# Designing a nanobody against a bacterial Fe-S oxidoreductase

The target was a bacterial Fe-S oxidoreductase, possibly a single domain of it.

Target sequence: MKGDAAMRHDLDTLFAAIDQAFNSVRQTHPEEITCKKGCADCCQAVFDVSWAEAVNLQAHFQRLAPSVQKQIAKAAQEARQAWEQFRASGLDPAVARIRCPLLDGQGLCLCYEARPINCRTYGIPTVIDGKGHVCGLSGFEPGQAYPTVNLAALQQTLYDLSVQLAGKEKGGRRWPIALVILDDRVTTEKHNAKAQRQHTEIKG

Starting nanobody, numbered sequentially along the chain: QVQLVESGGGLVQAGGSLRLSCAASGSDHPIIQMGWYRQAPGKQRELVAAINLLGSTRYADSVKGRFTLSRDNAKNTVYLQMNSLKPEDTAVYYCNVSQNIDYWGQGTQVTVSS

A model of the two together, with the target as the first chain:
């Protein structure tokens, strides 16, 4: 299995490729990209992350000042409660608007350098299995052809890396950011499990 | 932006081998995934094999153990070594490159006779 340094290298490679794709779209469509400091629309969407992203986020979180860690942990408890209430509603997870615990009072991400791929691609056109998406605050118009990031391929890359590093049980699951902050079991190394029943998870 | 050059298809007897090649050129952007899809008459296009930018490969269940995908990073070229070919492998094979968008080759016919 790959070590921690190898995982970080693989994540840096992936993040650099995504940032370059974002910059390519910015160069050809600068007026349509509206992302700027203080814009936090992506920070109100429900995000869960791959295991590899969760480990990276938790490592960055643990290097923050203790007072900032406490601030984030409090926000994570609120996000978890909001998520539990939302799940009880029976509504489609895709419509949830739950504040990310990593968002500060100025609309900036406290773990910006560790942003998951969904946060990195939010401001440009993406596609998953033929279904396109654009940020509602962007200038990208529905029905027009744009350079579009294949988000499914990126998500599959992270899934494969996560399973390789943590096994199918932990690595094959999505991890809510609030739980990454509150529950250090995400980063606890786990030996390959004996044959065990897998839980069926429904994620939107 | 990206240009794809495919080669290597043809007619072969069952049990035989073919090697498909796809070279990508034209852009400085990182390639997220390269691979091969195939489409038989009357069927939907399906993934055959893909390799991502981290070097991990995926294969359709129907080709595991028989097909091997490899990549020459210096040439941005992928190769699909197709061994133990079956008549069911008969299809048009399309190179796919994922970058900022998906690019597709023109397709190459592979025909496996019994």
């Amino acid at each position: 299995m790959k070590g921690d340094a190898a995982m970080r290298h693989d994540l840096d490679t992936l993040f650099a490729a995504i940032d370059q794709a974002f910059n390519s779209v910015r160069q050809t469509h600068p007026e349509e990209i509206t992302c700027k400091k203080g814009c936090a629309d992506c920070c109100q969407a429900v995000f869960d992350v791959s295991w590899a992203e969760a480990v990276n986020l938790q490592a960055h979180f643990q290097r923050l000042a203790p007072s900032v860690q406490k601030q984030i942990a409090k926000a994570a408890q609120e996000a978890r409660q909001a998520w539990e209430q939302f799940r009880a509603s029976g509504l489609d997870p895709a419509v949830a608007r739950i504040r990310c615990p990593l968002l500060d009072g100025q609309g900036l991400c406290l773990c910006y350098e560790a942003r998951p791929i969904n946060c990195r691609t939010y401001g440009i056109p993406t596609v998953i299995d033929g279904k396109g998406h654009v940020c509602g605050l962007s200038g990208f118009e529905p029905g027009q052809a744009y350079p579009t990031v294949n988000l499914a391929a990126l998500q599959q890359t992270l899934y494969d890396l996560s399973v390789q590093l943590a096994g199918k049980e932990k690595g094959g699951r999505r991890w809510p950011i609030a739980l990454v902050i509150l529950d250090d079991r995400v980063t606890t190394e786990k030996h390959n499990a004996k044959a065990q029943r897998q839980h069926t998870e429904i994620k939107g | 932006q990206v240009q794809l050059v495919e080669s290597g298809g043809g007619l072969v007897q069952a049990g035989g081998s073919l090697r498909l090649s796809c070279a990508a050129s034209g852009s400085d952007h990182p390639i997220i995934q390269m691979g091969w899809y195939r489409q038989a008459p009357g069927k939907q296009r399906e993934l055959v094999a893909a390799i991502n930018l981290l070097g991990s490969t995926r294969y359709a269940d129907s080709v595991k153990g028989r097909f091997t995908l490899s990549r020459d990073n210096a040439k941005n070229t992928v190769y699909l070594q197709m061994n133990s070919l079956k008549p069911e492998d008969t299809a048009v094979y399309y190179c796919n490159v994922s970058q900022n968008i998906d690019y597709w080759g023109q397709g190459t016919q592979v025909t496996v006779s019994s």

All structures and binding outcomes here were predicted, and none was measured by experiment.

## Round 1: L54->I, R58->D and D102->L

Carrying L54->I, R58->D and D102->L, the binder was predicted to bind worse than the starting design. In CDR2, L54 had rested against target D10, T13 and T157, and R58 against target Q156. In CDR3, D102 had hydrogen-bonded to target N150. The variant could not be placed reliably, and no single substitution could be blamed.

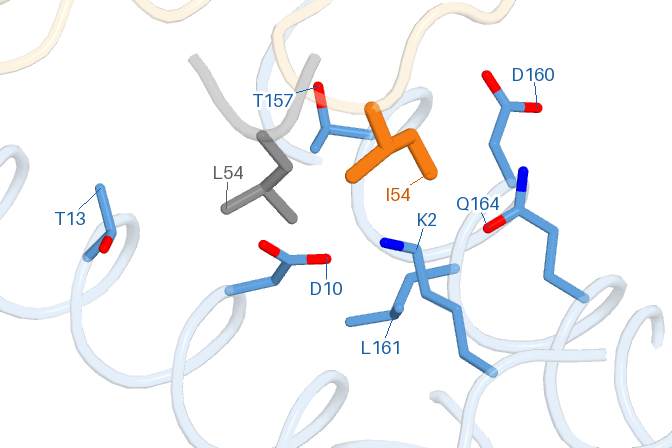
L54->I near target D10, T13 and T157, with the old side chain gray, the new one orange and target residues blue. The close-ups each come from a single predicted structure, whose polar contacts are dashed; the text follows the consensus of the predictions, so the two can differ.

## Round 2: L53->Y, S98->R and D102->N

When L53->Y, S98->R and D102->N were introduced, predicted binding stayed about the same. In CDR2, the larger tyrosine kept target T13 and exchanged L14 for A17. Both replaced CDR3 residues lost their hydrogen bonds to target N150, while binder D28 and H29 gained bonds to target S24 and T148, respectively. Gains may have offset losses, and the starting design remained the running best.

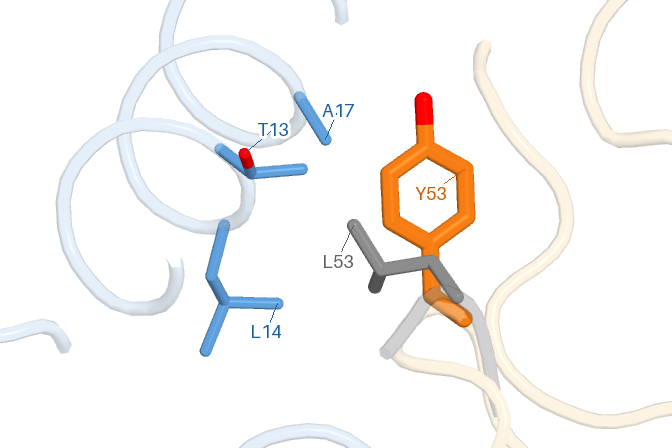
L53->Y beside target T13, L14 and A17.

## Round 3: H29->L, L53->I and I101->N

Predicted binding strength for the variant with H29->L, L53->I and I101->N seemed higher than for the running best, and all three were kept. The pose shifted. In CDR1, H29 had hydrogen-bonded to target S24, whereas L29 lay against P147 and T148 in a target loop. Binder N101 gave up the hold I101 had on that same pair, and I53 only grazed the target helices.

Leucine plausibly suited the nonpolar ring of P147, so CDR1 may have taken over a job from CDR3, although its share of the gain was not isolated.

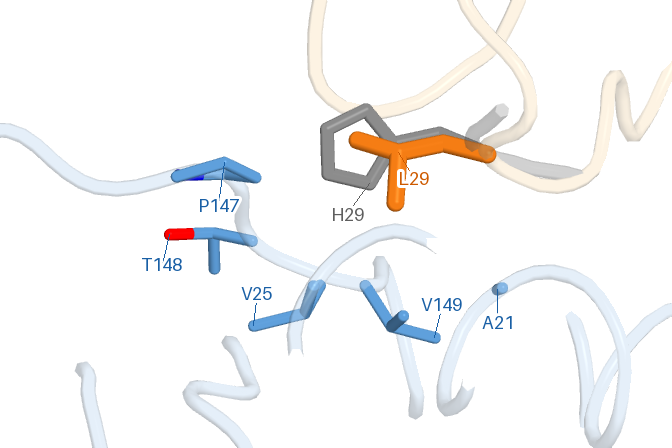
H29->L near target A21, P147, T148 and V149, with the old binder laid onto the new pose.

## Round 4: D28->I

Under D28->I, predicted affinity for the target went up, and the variant became the running best. This CDR1 position moved from touching target S24 to lying against target P147, and neighbouring binder L29 gained target V149. Replacing a charge with hydrocarbon probably helped CDR1 settle against these nonpolar loop residues.

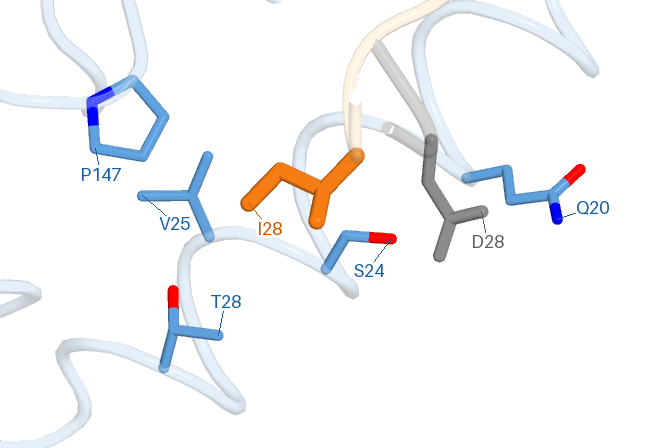
D28->I near target S24 and P147.

## Round 5: I28->Q, P30->L and N52->L

For the variant with I28->Q, P30->L and N52->L, the computed affinity declined sharply. Binder I28 had covered target P147, P30 had sat against A17 and A21 on a target helix, and N52 in CDR2 had brushed target T157. No dependable pose emerged. A polar group beside P147, or leucines too large for their sites, could have been responsible.

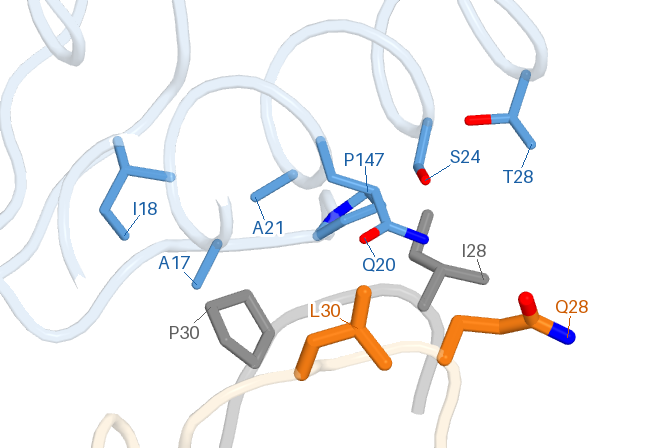
P30->L and I28->Q near target A17, A21 and P147, with the variant laid onto the earlier design's pose.

## Round 6: S98->K

Carrying S98->K, the binder was expected to bind worse than the running best. The CDR3 serine had only skimmed target N150, and lysine found no lasting partner. So small a change in contacts did not explain the decline, and the serine stayed.

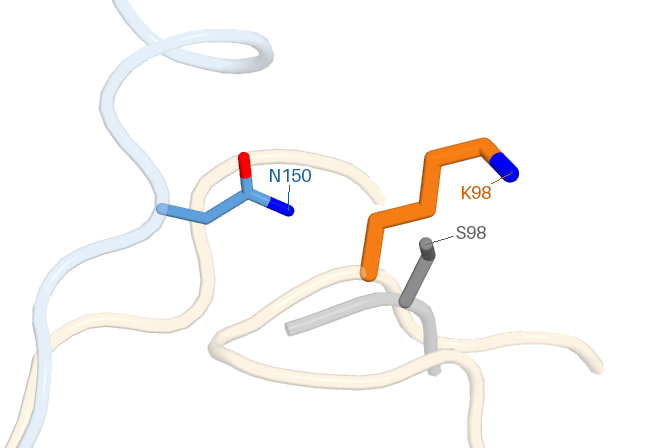
S98->K beside target N150.

## Round 7: I28->L

With I28->L introduced, modelled binding stayed about the same. Leucine retained the contact with target P147 and also reached target S24. The site apparently accepted either shape of nonpolar side chain, and the running best kept I28.

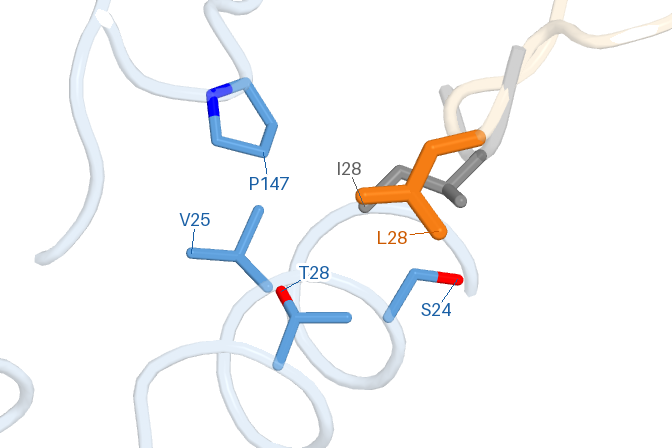
I28->L near target S24 and P147.

## Round 8: L54->N

Predicted binding strength for the L54->N variant seemed far lower than for the running best. Binder L54 had spanned two target helices, touching D10 and T13 on one and T157 on the other. Asparagine is similar in size but polar, and it left no trustworthy pose. This suggested that the site needed hydrocarbon, even though those target residues carry polar groups.

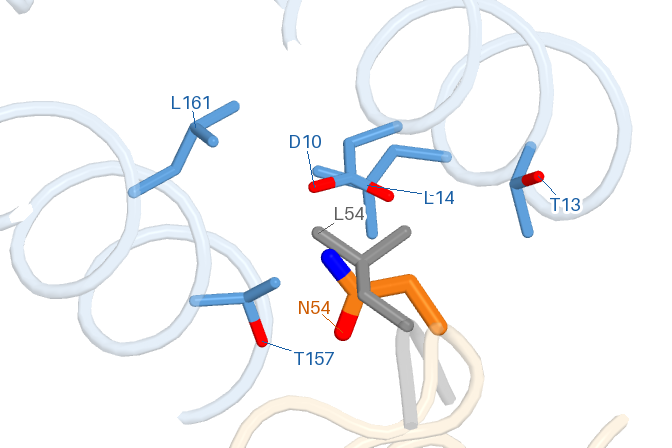
L54->N among target D10, T13, L14, T157 and L161.

## Round 9: L54->S

Under L54->S, predicted affinity also went down steeply, so L54 remained. Serine offered neither the reach nor the nonpolar surface that leucine had presented to target D10, T13 and T157, and again the binder's position was uncertain. With target L14 and L161 nearby, L54 probably served as an anchor in a partly hydrophobic patch.

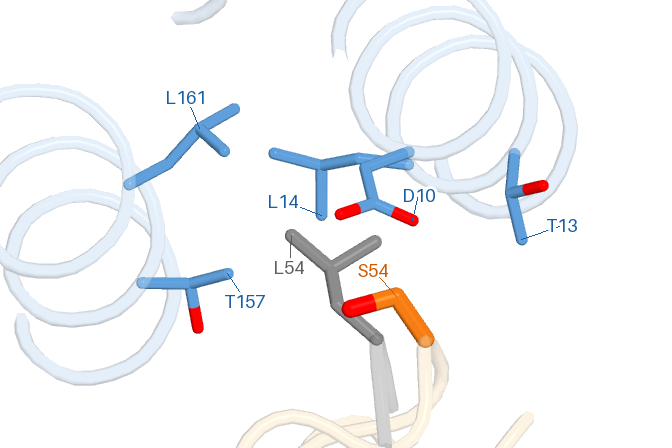
L54->S among target D10, T13, L14, T157 and L161.

## Round 10: I32->V

For the I32->V variant, the computed affinity declined, and I32 was retained. At this CDR1 position, valine touched target A153 and L154 just as isoleucine had. The differences lay elsewhere: binder L29 lost target A21, P30 traded target A17 for I18, and L54 traded target T13 for L161. Removing one carbon may have let the binder settle into a less favorable fit.

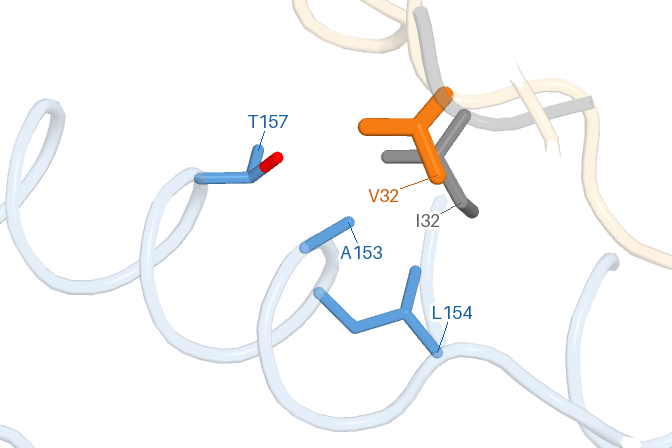
I32->V beside target A153, L154 and T157.

## Round 11: N100->R

Carrying N100->R, the binder was predicted to bind better than the running best, and the substitution was carried forward. Both the old and new CDR3 side chains leaned on target T148, and arginine formed no salt bridge. The new feature was a backbone hydrogen bond between binder I28 and target S24. The benefit may therefore have been indirect, though the contacts left its cause unclear.

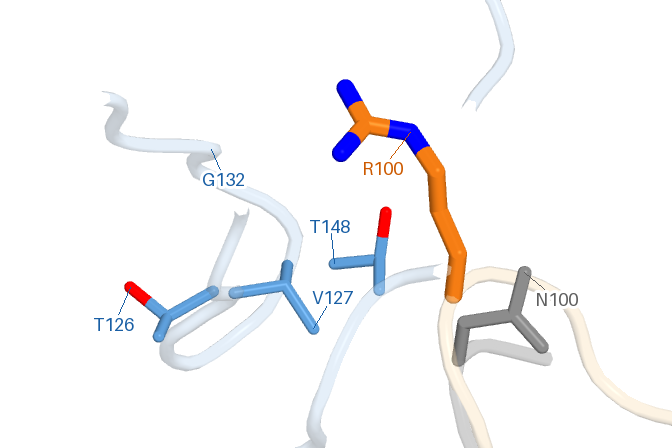
N100->R near target T126, V127, G132 and T148.

## Round 12: L54->V

When L54->V was introduced, predicted binding weakened, and the running best stood. Valine still met target D10 and T13 but no longer reached T157. The penalty was milder than with asparagine or serine, suggesting that nonpolar character preserved the pose while leucine's extra length connected the two helices.

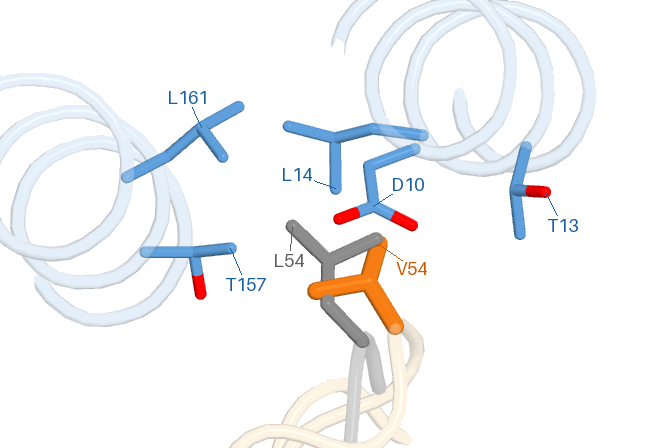
L54->V among target D10, T13, L14, T157 and L161.

## Round 13: I28->P

Modelled binding strength for the I28->P variant seemed level with the running best, which kept I28. Proline stayed against target P147 but lost the contact with target S24, including the backbone hydrogen bond, while binder P30 picked up target Q20. Isoleucine, leucine and proline had all performed similarly, so a nonpolar surface facing P147 appeared to matter more than its exact shape.

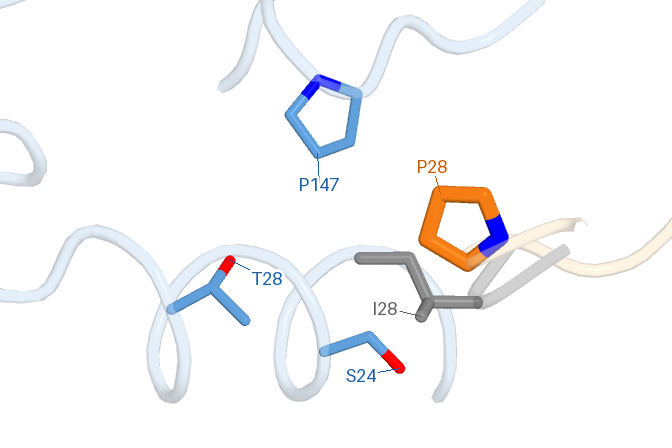
I28->P near target S24 and P147.

## Round 14: I32->Y and Q99->G

Under I32->Y and Q99->G, predicted affinity went down by a wide margin, and neither was kept. Binder I32 had fitted against target A153 and L154, while Q99 in CDR3 had lightly touched target V127 and N150. The variant had no well-defined binding mode. Tyrosine may have crowded the helix, or glycine may have loosened CDR3, but the two effects could not be separated.

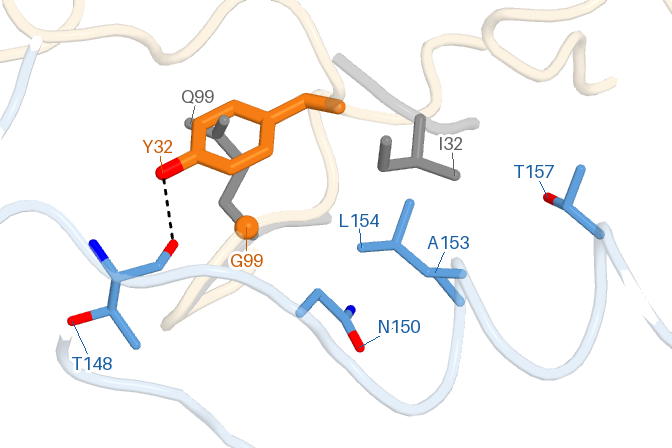
I32->Y and Q99->G near target T148, N150, A153 and L154.

## Round 15: P30->V and S56->R

For the variant with P30->V and S56->R, the computed affinity improved, and it became the running best. The pose shifted, with binder position 30 leaving target A17 and A21 for the larger hydrophobic side chains of V149 and L154. In CDR2, S56 had lacked a stable partner, whereas R56 formed a salt bridge with target D10 and a hydrogen bond to Q164.

Binder S27 and L29 also gained backbone-to-backbone hydrogen bonds with target T148, and I53 settled against target L14. In exchange, binder I28 let go of target S24 and P147, and I32 lost target L154. Both charge pairing and a better-seated CDR1 were plausible contributors, but neither substitution was tested alone.

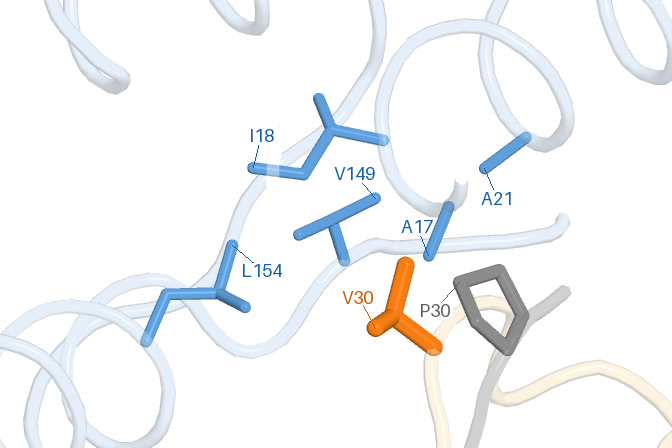
P30->V among target A17, I18, A21, V149 and L154.

## Round 16: I28->V, I32->A and R100->S

Carrying I28->V, I32->A and R100->S, the binder was expected to bind worse than the running best, so all three were dropped. Binder position 28 lost its faint touch on target T148, A32 still met target A153, and position 100 went from grazing target G130 to resting on T148. Binder S27 and L29, however, lost their backbone bonds to target T148. The smaller side chains together may have disturbed that pairing.

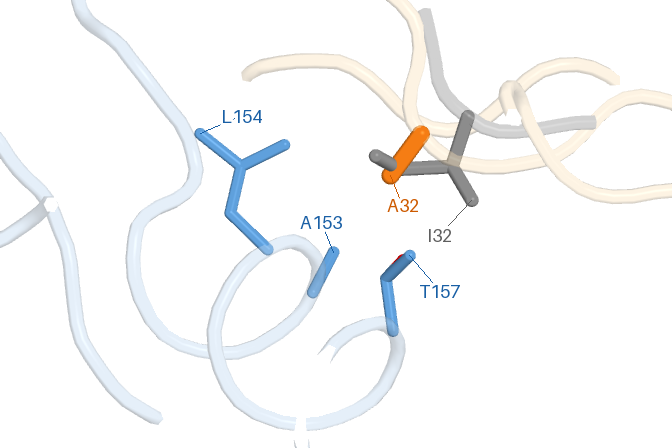
I32->A beside target A153, L154 and T157.

## What the predictions favored

The overall best came from round 15 and carried D28->I, H29->L, P30->V, L53->I, S56->R, N100->R and I101->N. It had a confidently modelled interface and was predicted to bind far better than the starting design.

Final sequence: QVQLVESGGGLVQAGGSLRLSCAASGSILVIIQMGWYRQAPGKQRELVAAINILGRTRYADSVKGRFTLSRDNAKNTVYLQMNSLKPEDTAVYYCNVSQRNDYWGQGTQVTVSS

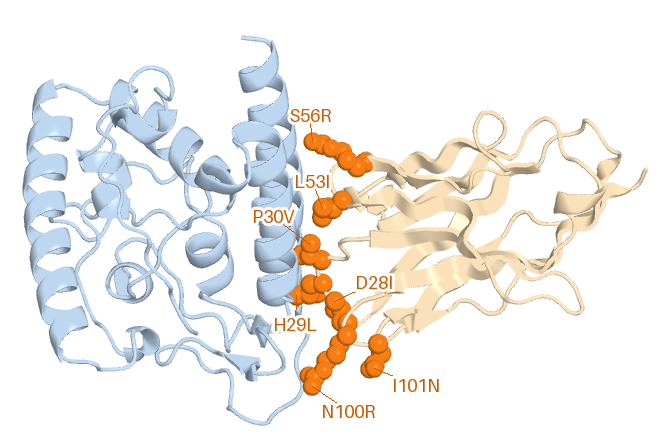
The whole final complex, with the target pale blue, the binder pale orange and side chains that differ from the start as orange spheres.

The predictions favored a nonpolar CDR1 fitted against the target's loop and adjoining helices. Binder L29 covered target A21 and P147 through V149, V30 met V149 and L154, and I32 met A153. The backbones of binder S27 and L29 paired with target T148, and the backbone of framework residue A74 bonded to target Q20. Position 28 did better with a nonpolar residue than with aspartate, although that comparison preceded the last shift in pose.

In CDR2, the clearest preference was for leucine at 54, spanning target D10 and T157. Beside it, binder I53 rested on target L14, and R56 supplied a long, positive side chain for target D10 and Q164. CDR3 made little direct contact in the end, though arginine at 100 had been favored over asparagine.

The predictions argued against polar or shorter side chains at binder position 54, valine at 32 and lysine at 98. Tyrosine at 32 and leucine at 30 were also suspect, but each was tried only alongside other substitutions.